# Reading a nanobody interface on the toxin YoeB

We start with the target, the toxin YoeB from Candidatus Collierbacteria. YoeB toxins are known as the RNA-cleaving halves of bacterial toxin-antitoxin pairs. The binder is a nanobody, a single antibody domain that reaches its target mainly through three loops, CDR1, CDR2 and CDR3. Residues are numbered straight along each chain, not by an antibody scheme.

Every structure here, and every change in binding, is a computational model's prediction; none of it has been observed in an experiment.

Target sequence: MFTILPIDPEVIDQAKKHNLSKKFQKCCDLIVTNIVHPSLNVELMKPKQLEIYSFRIDRKYRALFLYQDNKQAIEIVAITVHYH

Starting design: EVQLVESGGGLVQPGGSLRLSCAASGVDIDRHAMGWFRQAPGKGREFVATHFGFPYSIRTNYADSVKGRFTISRDNAGNSVYLQMNSLRAEDTAVYYCLFYIDKDGSDSNKNVYWGQGTQVTVSS

Predicted structure:
Amino acid sequence: MFTILPIDPEVIDQAKKHNLSKKFQKCCDLIVTNIVHPSLNVELMKPKQLEIYSFRIDRKYRALFLYQDNKQAIEIVAITVHYH
Amino acid sequence: EVQLVESGGGLVQPGGSLRLSCAASGVDIDRHAMGWFRQAPGKGREFVATHFGFPYSIRTNYADSVKGRFTISRDNAGNSVYLQMNSLRAEDTAVYYCLFYIDKDGSDSNKNVYWGQGTQVTVSS
């Protein structure tokens, strides 16, 4: 089970801007219970050495996040357009 | 437009030191990941260091080959990142590239990394 650190208002504004607020909240709820859920499609972004991850919000958008050092929490840092 | 300009490279003897600088423009580096990669002749780009500047993730990470010798640091007021390189070795010879990781909100780009032009570091007697 993962904790999501308090979400930067900038990320909340990005989700709102694209009408993603409800989908984003559903993803956050799902992460807390099962971060490996297939619908999240968690990916390690390139370059892999930066250890920046993403999860899927819908067909077009993903959220970028970092694991904390203890691997029990994540920091969501951005909403981004899908990269293939 | 994001621009990254590296400086501080040069020729240095083994055991010497250099400080690389990367000045960013067109973006505020606060709340972003910055880093350094390097490319030696005939090889691919190799990870050197990162500095995360996110609200809950302010930390550094280093390649094993440079741990204890290199230090990455950040100056948000000067919109710059630095790489202090000590105890330089011949195998540190490479072009060093500054990296900026950006979130993309546009549909016409699938790039989330910006690179500088590179600065040459040559460690030779």

## How the starting design sits

CDR2 lies over a mixed patch. The binder's Phe52 and Phe54 pack on target Leu66, and Phe54 also reaches Val77. Next to them, Tyr56 packs on target Leu5, Pro6 and Glu75, while Ser57 hydrogen-bonds to Gln68 and Glu75. In CDR1, Arg31 forms a salt bridge with target Asp8.

Thr50 in CDR2, with Leu99 and Tyr101 in CDR3, packs on target Leu50. Further along CDR3, Asp103 rests on Ala78, Asp105 hydrogen-bonds to His18, and Asn110 meets Tyr83 and His84. Each design below changes the running best, which for now is this starting design.

## D108S

The first design replaces Asp108, in CDR3, with serine. The aspartate has no steady contact with the target, so the substitution swaps a charged side chain for a small polar one at a spot that does little in the model.

Predicted binding is unchanged, and the starting design remains the running best. Ser108 finds no steady contact either, which probably explains why so little happens.

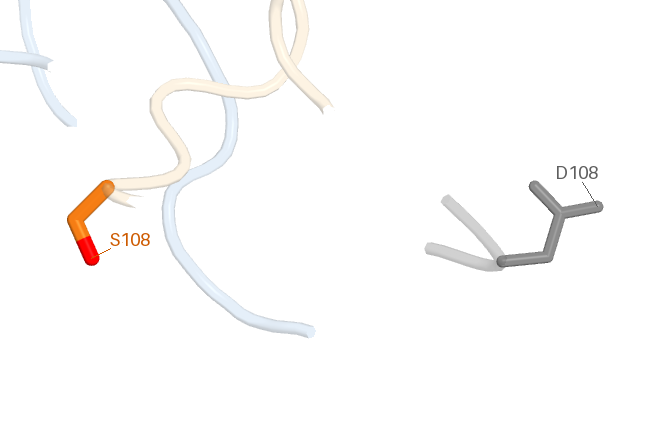
Close-up of D108S, old side chain in gray and new one in orange, with the old binder laid onto the new pose and no target residue (blue in these close-ups) near enough to be drawn. Dashes in these pictures mark polar contacts in a single prediction; a bond that most other predictions lack is treated as absent in the text.

## D103T

Asp103 is also in CDR3, but it touches the target, packing on Ala78 in a strand. Here threonine takes its place, removing the negative charge and adding a methyl group.

The substitution is predicted to strengthen binding, and D103T is carried forward. Thr103 packs on target Leu64 and Val77. Elsewhere in CDR3, Gly106 and Ser107 gain backbone-to-backbone hydrogen bonds with Ile79 and Val81, and Asp108 now packs on Tyr83. A likely reason is that an uncharged side chain sits more comfortably against these nonpolar residues.

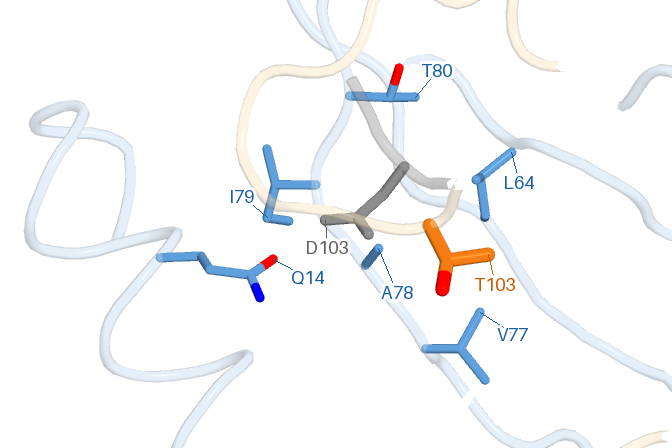
Close-up of D103T, with target Gln14, Leu64, Val77, Ala78, Ile79 and Thr80.

## F52T

We move to CDR2, where Phe52 lays its aromatic ring on target Leu66. The substitution is threonine, much smaller and more polar.

It is predicted to be tolerated, with no gain, so D103T stays the running best. Thr52 makes only slight contact with Leu50 and Leu66. Around it, though, the binder's Ala33 packs on Leu50, Ser57 packs on Leu66, and Arg59 forms a salt bridge with Glu51. These new contacts may make up for the lost ring.

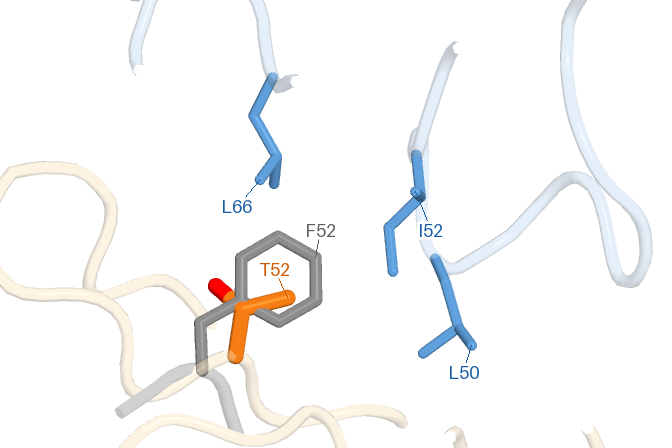
Close-up of F52T, with target Leu50, Ile52 and Leu66.

## Y56L

Tyr56 in CDR2 packs on target Leu5, Pro6 and Glu75, and its backbone hydrogen-bonds to Glu75. Leucine keeps a good-sized nonpolar side chain but gives up the ring and its hydroxyl.

Predicted binding is unchanged, and the running best stands. Leu56 still packs on Leu5 and Glu75 and keeps the backbone hydrogen bond, while the nearby Arg59 loses a salt bridge with Asp69. Leucine is probably large enough and greasy enough to do most of the tyrosine's work.

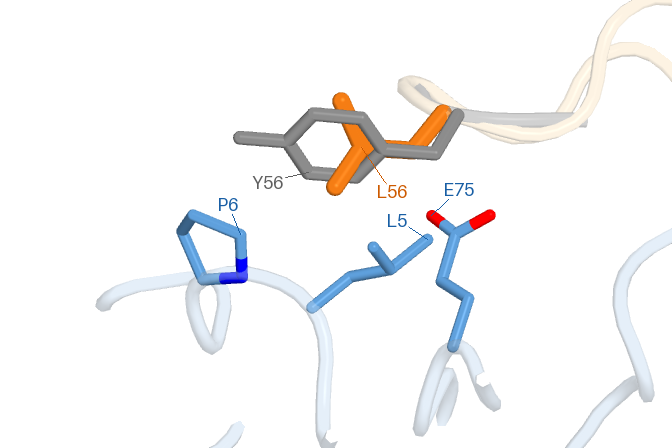
Close-up of Y56L, with target Leu5, Pro6 and Glu75.

## P55E

One step back along CDR2, Pro55 only brushes target Asp8 and Glu75. The substitution is glutamate, which brings a negative charge to a pair of acidic residues.

The design is expected neither to help nor to hurt, so D103T remains the running best. The backbone of Glu55 gains a hydrogen bond to Glu75, while the distant Ser109 loses one to His82. The new backbone bond may be offset by placing like charges close together.

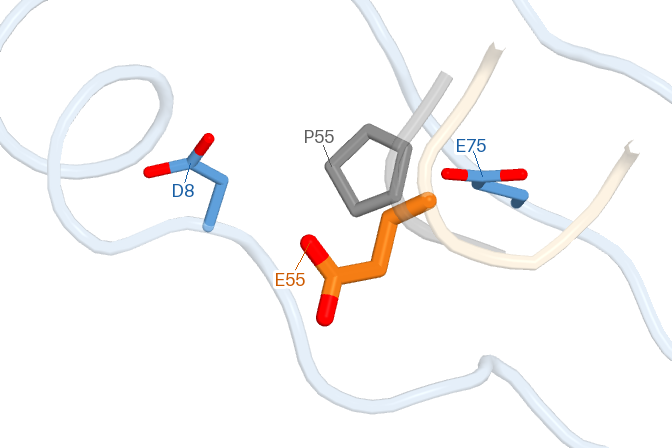
Close-up of P55E, with target Asp8 and Glu75.

## R31H

Arg31, in CDR1, forms salt bridges with target Asp8 and Glu10 in the running best. Histidine is shorter and carries much less positive charge at neutral pH.

Predicted binding is unchanged, and the running best keeps its arginine. His31 makes no steady contact at all. The salt bridges therefore seem to add little in this setting, though the contacts do not show why their loss costs nothing.

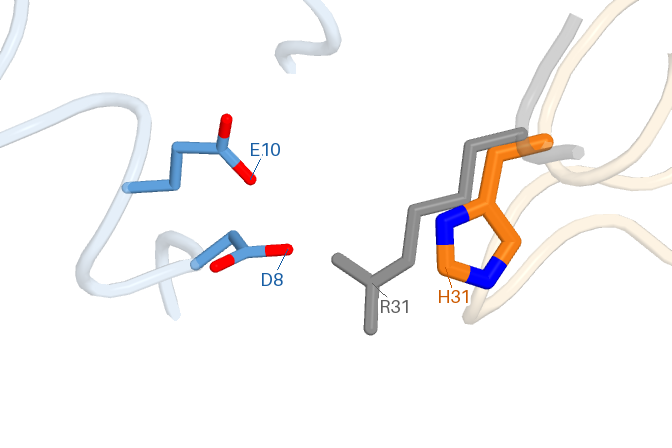
Close-up of R31H, with target Asp8 and Glu10.

## S107E

Ser107 sits in the part of CDR3 that runs along a target strand. Its side chain and its backbone both hydrogen-bond to Thr80, and its backbone also pairs with that of Val81. The substitution is glutamate, longer and negatively charged.

It is predicted to weaken binding, so D103T stays in place. Glu107 keeps the backbone hydrogen bonds to Thr80 and Val81 but loses the one made by the side chain. A long, charged side chain probably fits this spot less well than a small, neutral one.

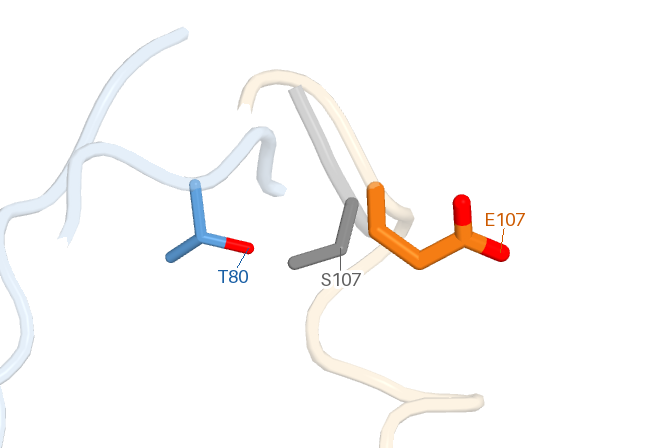
Close-up of S107E, with target Thr80.

## S107T

The same serine, with the same hydrogen bonds to Thr80 and Val81, is now replaced by threonine. This keeps the hydroxyl and adds a methyl group.

The substitution is predicted to be tolerated; the running best does not change. Thr107 keeps its backbone pairing with Val81 but loses both hydrogen bonds to Thr80. Since glutamate lost less and fared worse, those bonds cannot be the whole story. Small size and lack of charge look like the better guide.

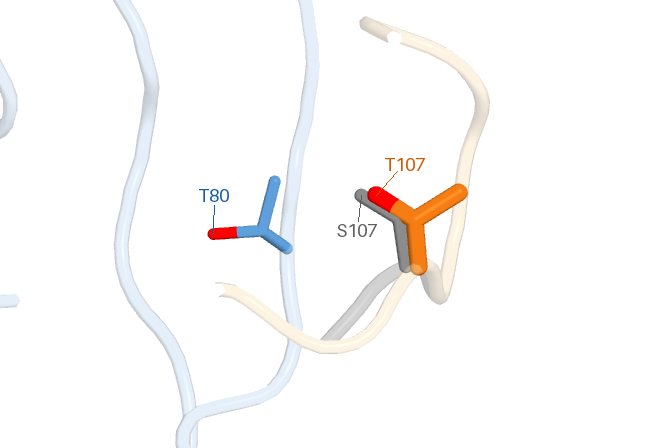
Close-up of S107T, with target Thr80.

## P55R

Back at position 55, the proline of the running best still only brushes target Asp8 and Glu75. This time the substitution is arginine, long and positively charged.

Predicted binding is improved, and D103T/P55R becomes the running best. The backbone of Arg55 hydrogen-bonds to Glu75, just as that of Glu55 did, so this bond alone does not explain the gain. The difference more likely lies in charge: a positive side chain suits an acidic neighborhood.

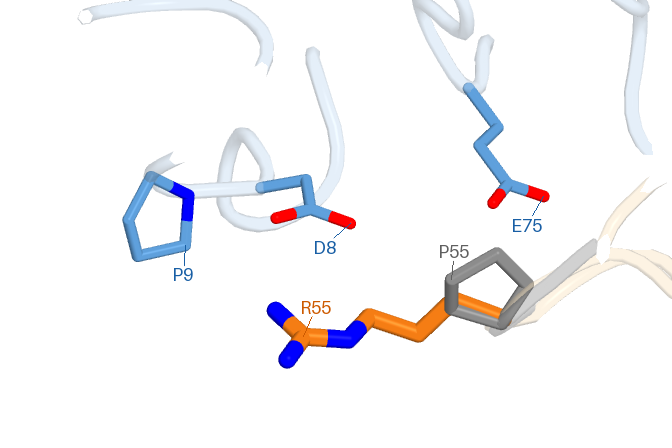
Close-up of P55R, with target Asp8, Pro9 and Glu75.

## G106L

Gly106, in CDR3, has no side chain, and its backbone pairs with that of target Ile79. Leucine puts a bulky nonpolar group there.

The substitution is predicted to be damaging, and D103T/P55R is kept. Leu106 only grazes Ile79, Thr80 and Val81, and its backbone bond is gone. Ser107 and Ser109 also lose their backbone pairing with Val81, and Asp108 leaves Tyr83, although Leu99 gains packing on Leu50. The added bulk probably disturbs the close run of backbone against backbone.

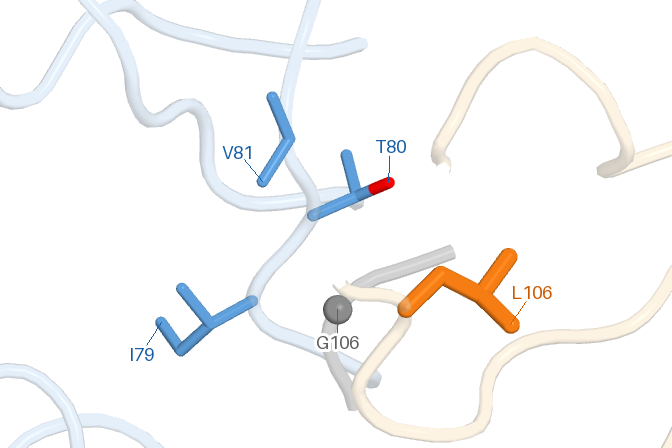
Close-up of G106L, with target Ile79, Thr80 and Val81.

## N112D

Asn112, late in CDR3, lies at the margin, with light contact to target Leu64 and Thr80. Aspartate is nearly the same size but negatively charged.

This design is predicted to diminish binding, so the running best holds. Asp112 keeps only a light touch on Thr80. Away from it, Phe37 loses its packing on Leu50, Ser107 its backbone bond with Val81, and Asp108 its contact with Tyr83. With size almost constant, the added charge is the likeliest cause.

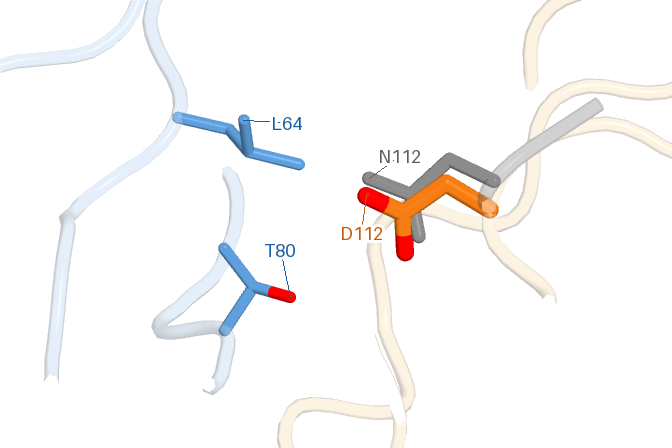
Close-up of N112D, with target Leu64 and Thr80.

## Y56V

Tyr56 still packs on target Leu5, Pro6 and Glu75, with its backbone bonded to Glu75. Valine is nonpolar like leucine, but shorter.

Binding is predicted to weaken, and tyrosine stays. Val56 packs on Leu5 and Glu75 and keeps the backbone bond, much as Leu56 did. Elsewhere, Leu99 gains packing on Leu50 while Phe37 loses it. The contacts hardly separate valine from the tolerated leucine; its smaller size may leave the patch less well filled.

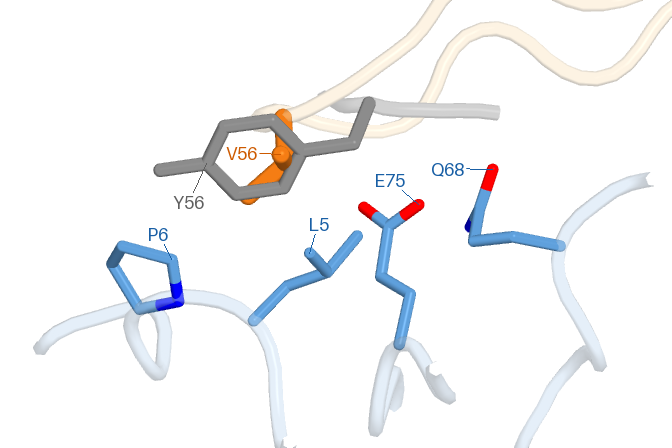
Close-up of Y56V, with target Leu5, Pro6, Gln68 and Glu75.

## S109I

Ser109, in CDR3, is rich in hydrogen bonds. Its side chain bonds to His82 and to the backbone of Val81, and its own backbone bonds to Thr80 and Val81. Isoleucine cannot make the side-chain bonds, but offers a broad nonpolar surface.

The substitution is predicted to boost binding, making D103T/P55R/S109I the running best. Ile109 packs on Met45, Arg62, Thr80, Val81 and His82 and keeps both backbone bonds. Asp105 loses packing on His18, and Asn110 a hydrogen bond to the backbone of Tyr83. The wider nonpolar packing probably outweighs the polar bonds given up.

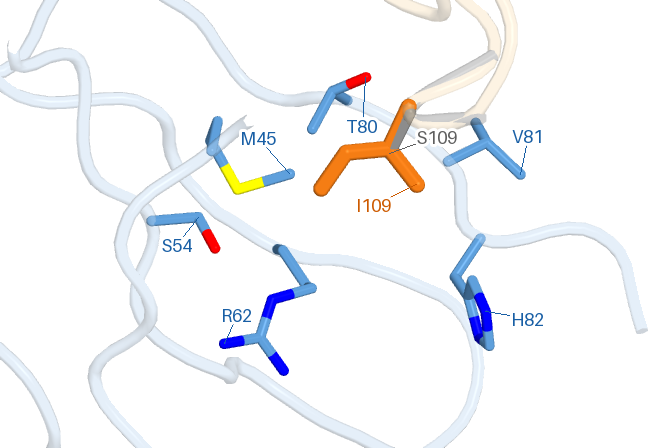
Close-up of S109I, with target Met45, Ser54, Arg62, Thr80, Val81 and His82.

## S57F

Ser57, in CDR2, hydrogen-bonds to target Gln68 and Glu75 through its side chain, and to Glu75 through its backbone. Phenylalanine trades this small polar group for a large aromatic one.

Predicted binding is reduced, and the serine is retained. Phe57 packs on Gln68 but makes none of the old hydrogen bonds. Tyr56 loses its backbone bond to Glu75, though its side chain gains one to the backbone of Pro6. Arg55 packs on Asp8, and Arg59 loses its salt bridge with Asp69. A bulky nonpolar ring is probably a poor match for these polar partners.

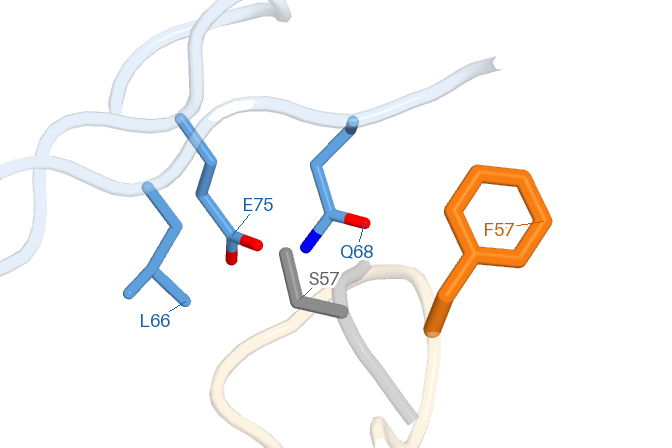
Close-up of S57F, with target Leu66, Gln68 and Glu75.

## Y56D

At position 56, the running best has tyrosine against target Leu5, Pro6 and Glu75. The substitution is aspartate, small and negatively charged.

It is expected to hurt binding, so the running best is unaltered. Asp56 has no steady contact. Arg55 loses its links to Asp8 and Glu75, and Phe54 shifts from Leu66 toward those same acidic residues, while Arg31 gains a salt bridge with Glu10. A negative charge beside Glu75, without the nonpolar bulk, is a likely reason.

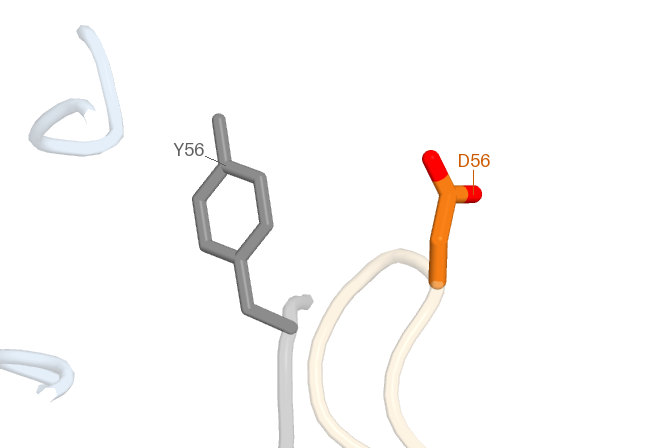
Close-up of Y56D, with the old binder laid onto the new pose and no target residue near enough to be drawn.

## T50N

Thr50, at the start of CDR2, packs on target Leu50. Asparagine is a little larger and more polar.

The substitution is predicted to weaken binding, and threonine remains. Asn50 still packs on Leu50, so the contacts do not explain the loss. The more polar side chain may simply suit a leucine less well.

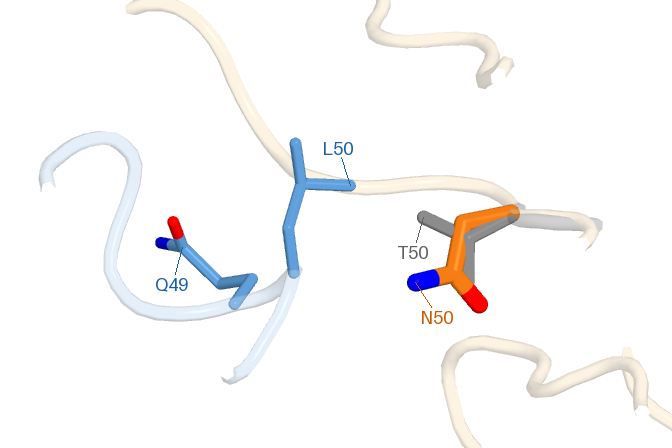
Close-up of T50N, with target Gln49 and Leu50.

## The best design

The overall best is D103T/P55R/S109I, predicted to bind far better than the starting design. In its modelled complex, Arg55 forms a salt bridge with Asp8, Thr103 packs on Leu64 and Val77, and Ile109 covers the patch around Arg62 and Val81.

Final design: EVQLVESGGGLVQPGGSLRLSCAASGVDIDRHAMGWFRQAPGKGREFVATHFGFRYSIRTNYADSVKGRFTISRDNAGNSVYLQMNSLRAEDTAVYYCLFYITKDGSDINKNVYWGQGTQVTVSS

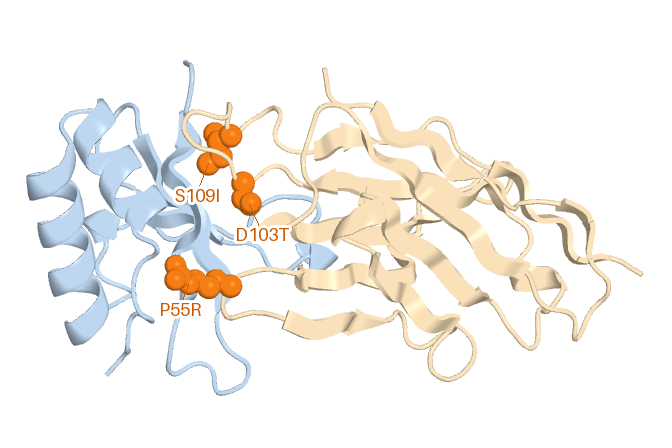
The whole final complex, target in pale blue and binder in pale orange, with the side chains that differ from the start as orange spheres.

## What this target wants from a binder

The predictions favor a CDR3 that lies along the target's Ile79 to Val81 strand, backbone to backbone. Position 106 is best left as glycine, since leucine costs the pairing. Position 107 favors a small, neutral side chain: serine or threonine, not glutamate. Position 109 rewards broad nonpolar packing, and position 103 favors threonine over aspartate beside Leu64 and Val77. At 112, a negative charge is best avoided.

In CDR2, position 56 wants a large side chain with nonpolar surface against Leu5. Tyrosine and leucine serve, valine falls short, and aspartate fails to hold the patch. Position 55 favors a positive charge near Asp8 and Glu75, where a negative one brings no gain. Position 57 favors a small side chain that can hydrogen-bond to Gln68 and Glu75, and position 50 favors threonine over asparagine, for reasons the contacts leave open.

Other positions look more forgiving. Phe52 can become threonine, Arg31 histidine and Asp108 serine with no predicted change, so a contact seen in a model is not always one that binding depends on. These substitutions were judged in slightly different backgrounds, so the lessons are guides for the next design, still to be tested at the bench.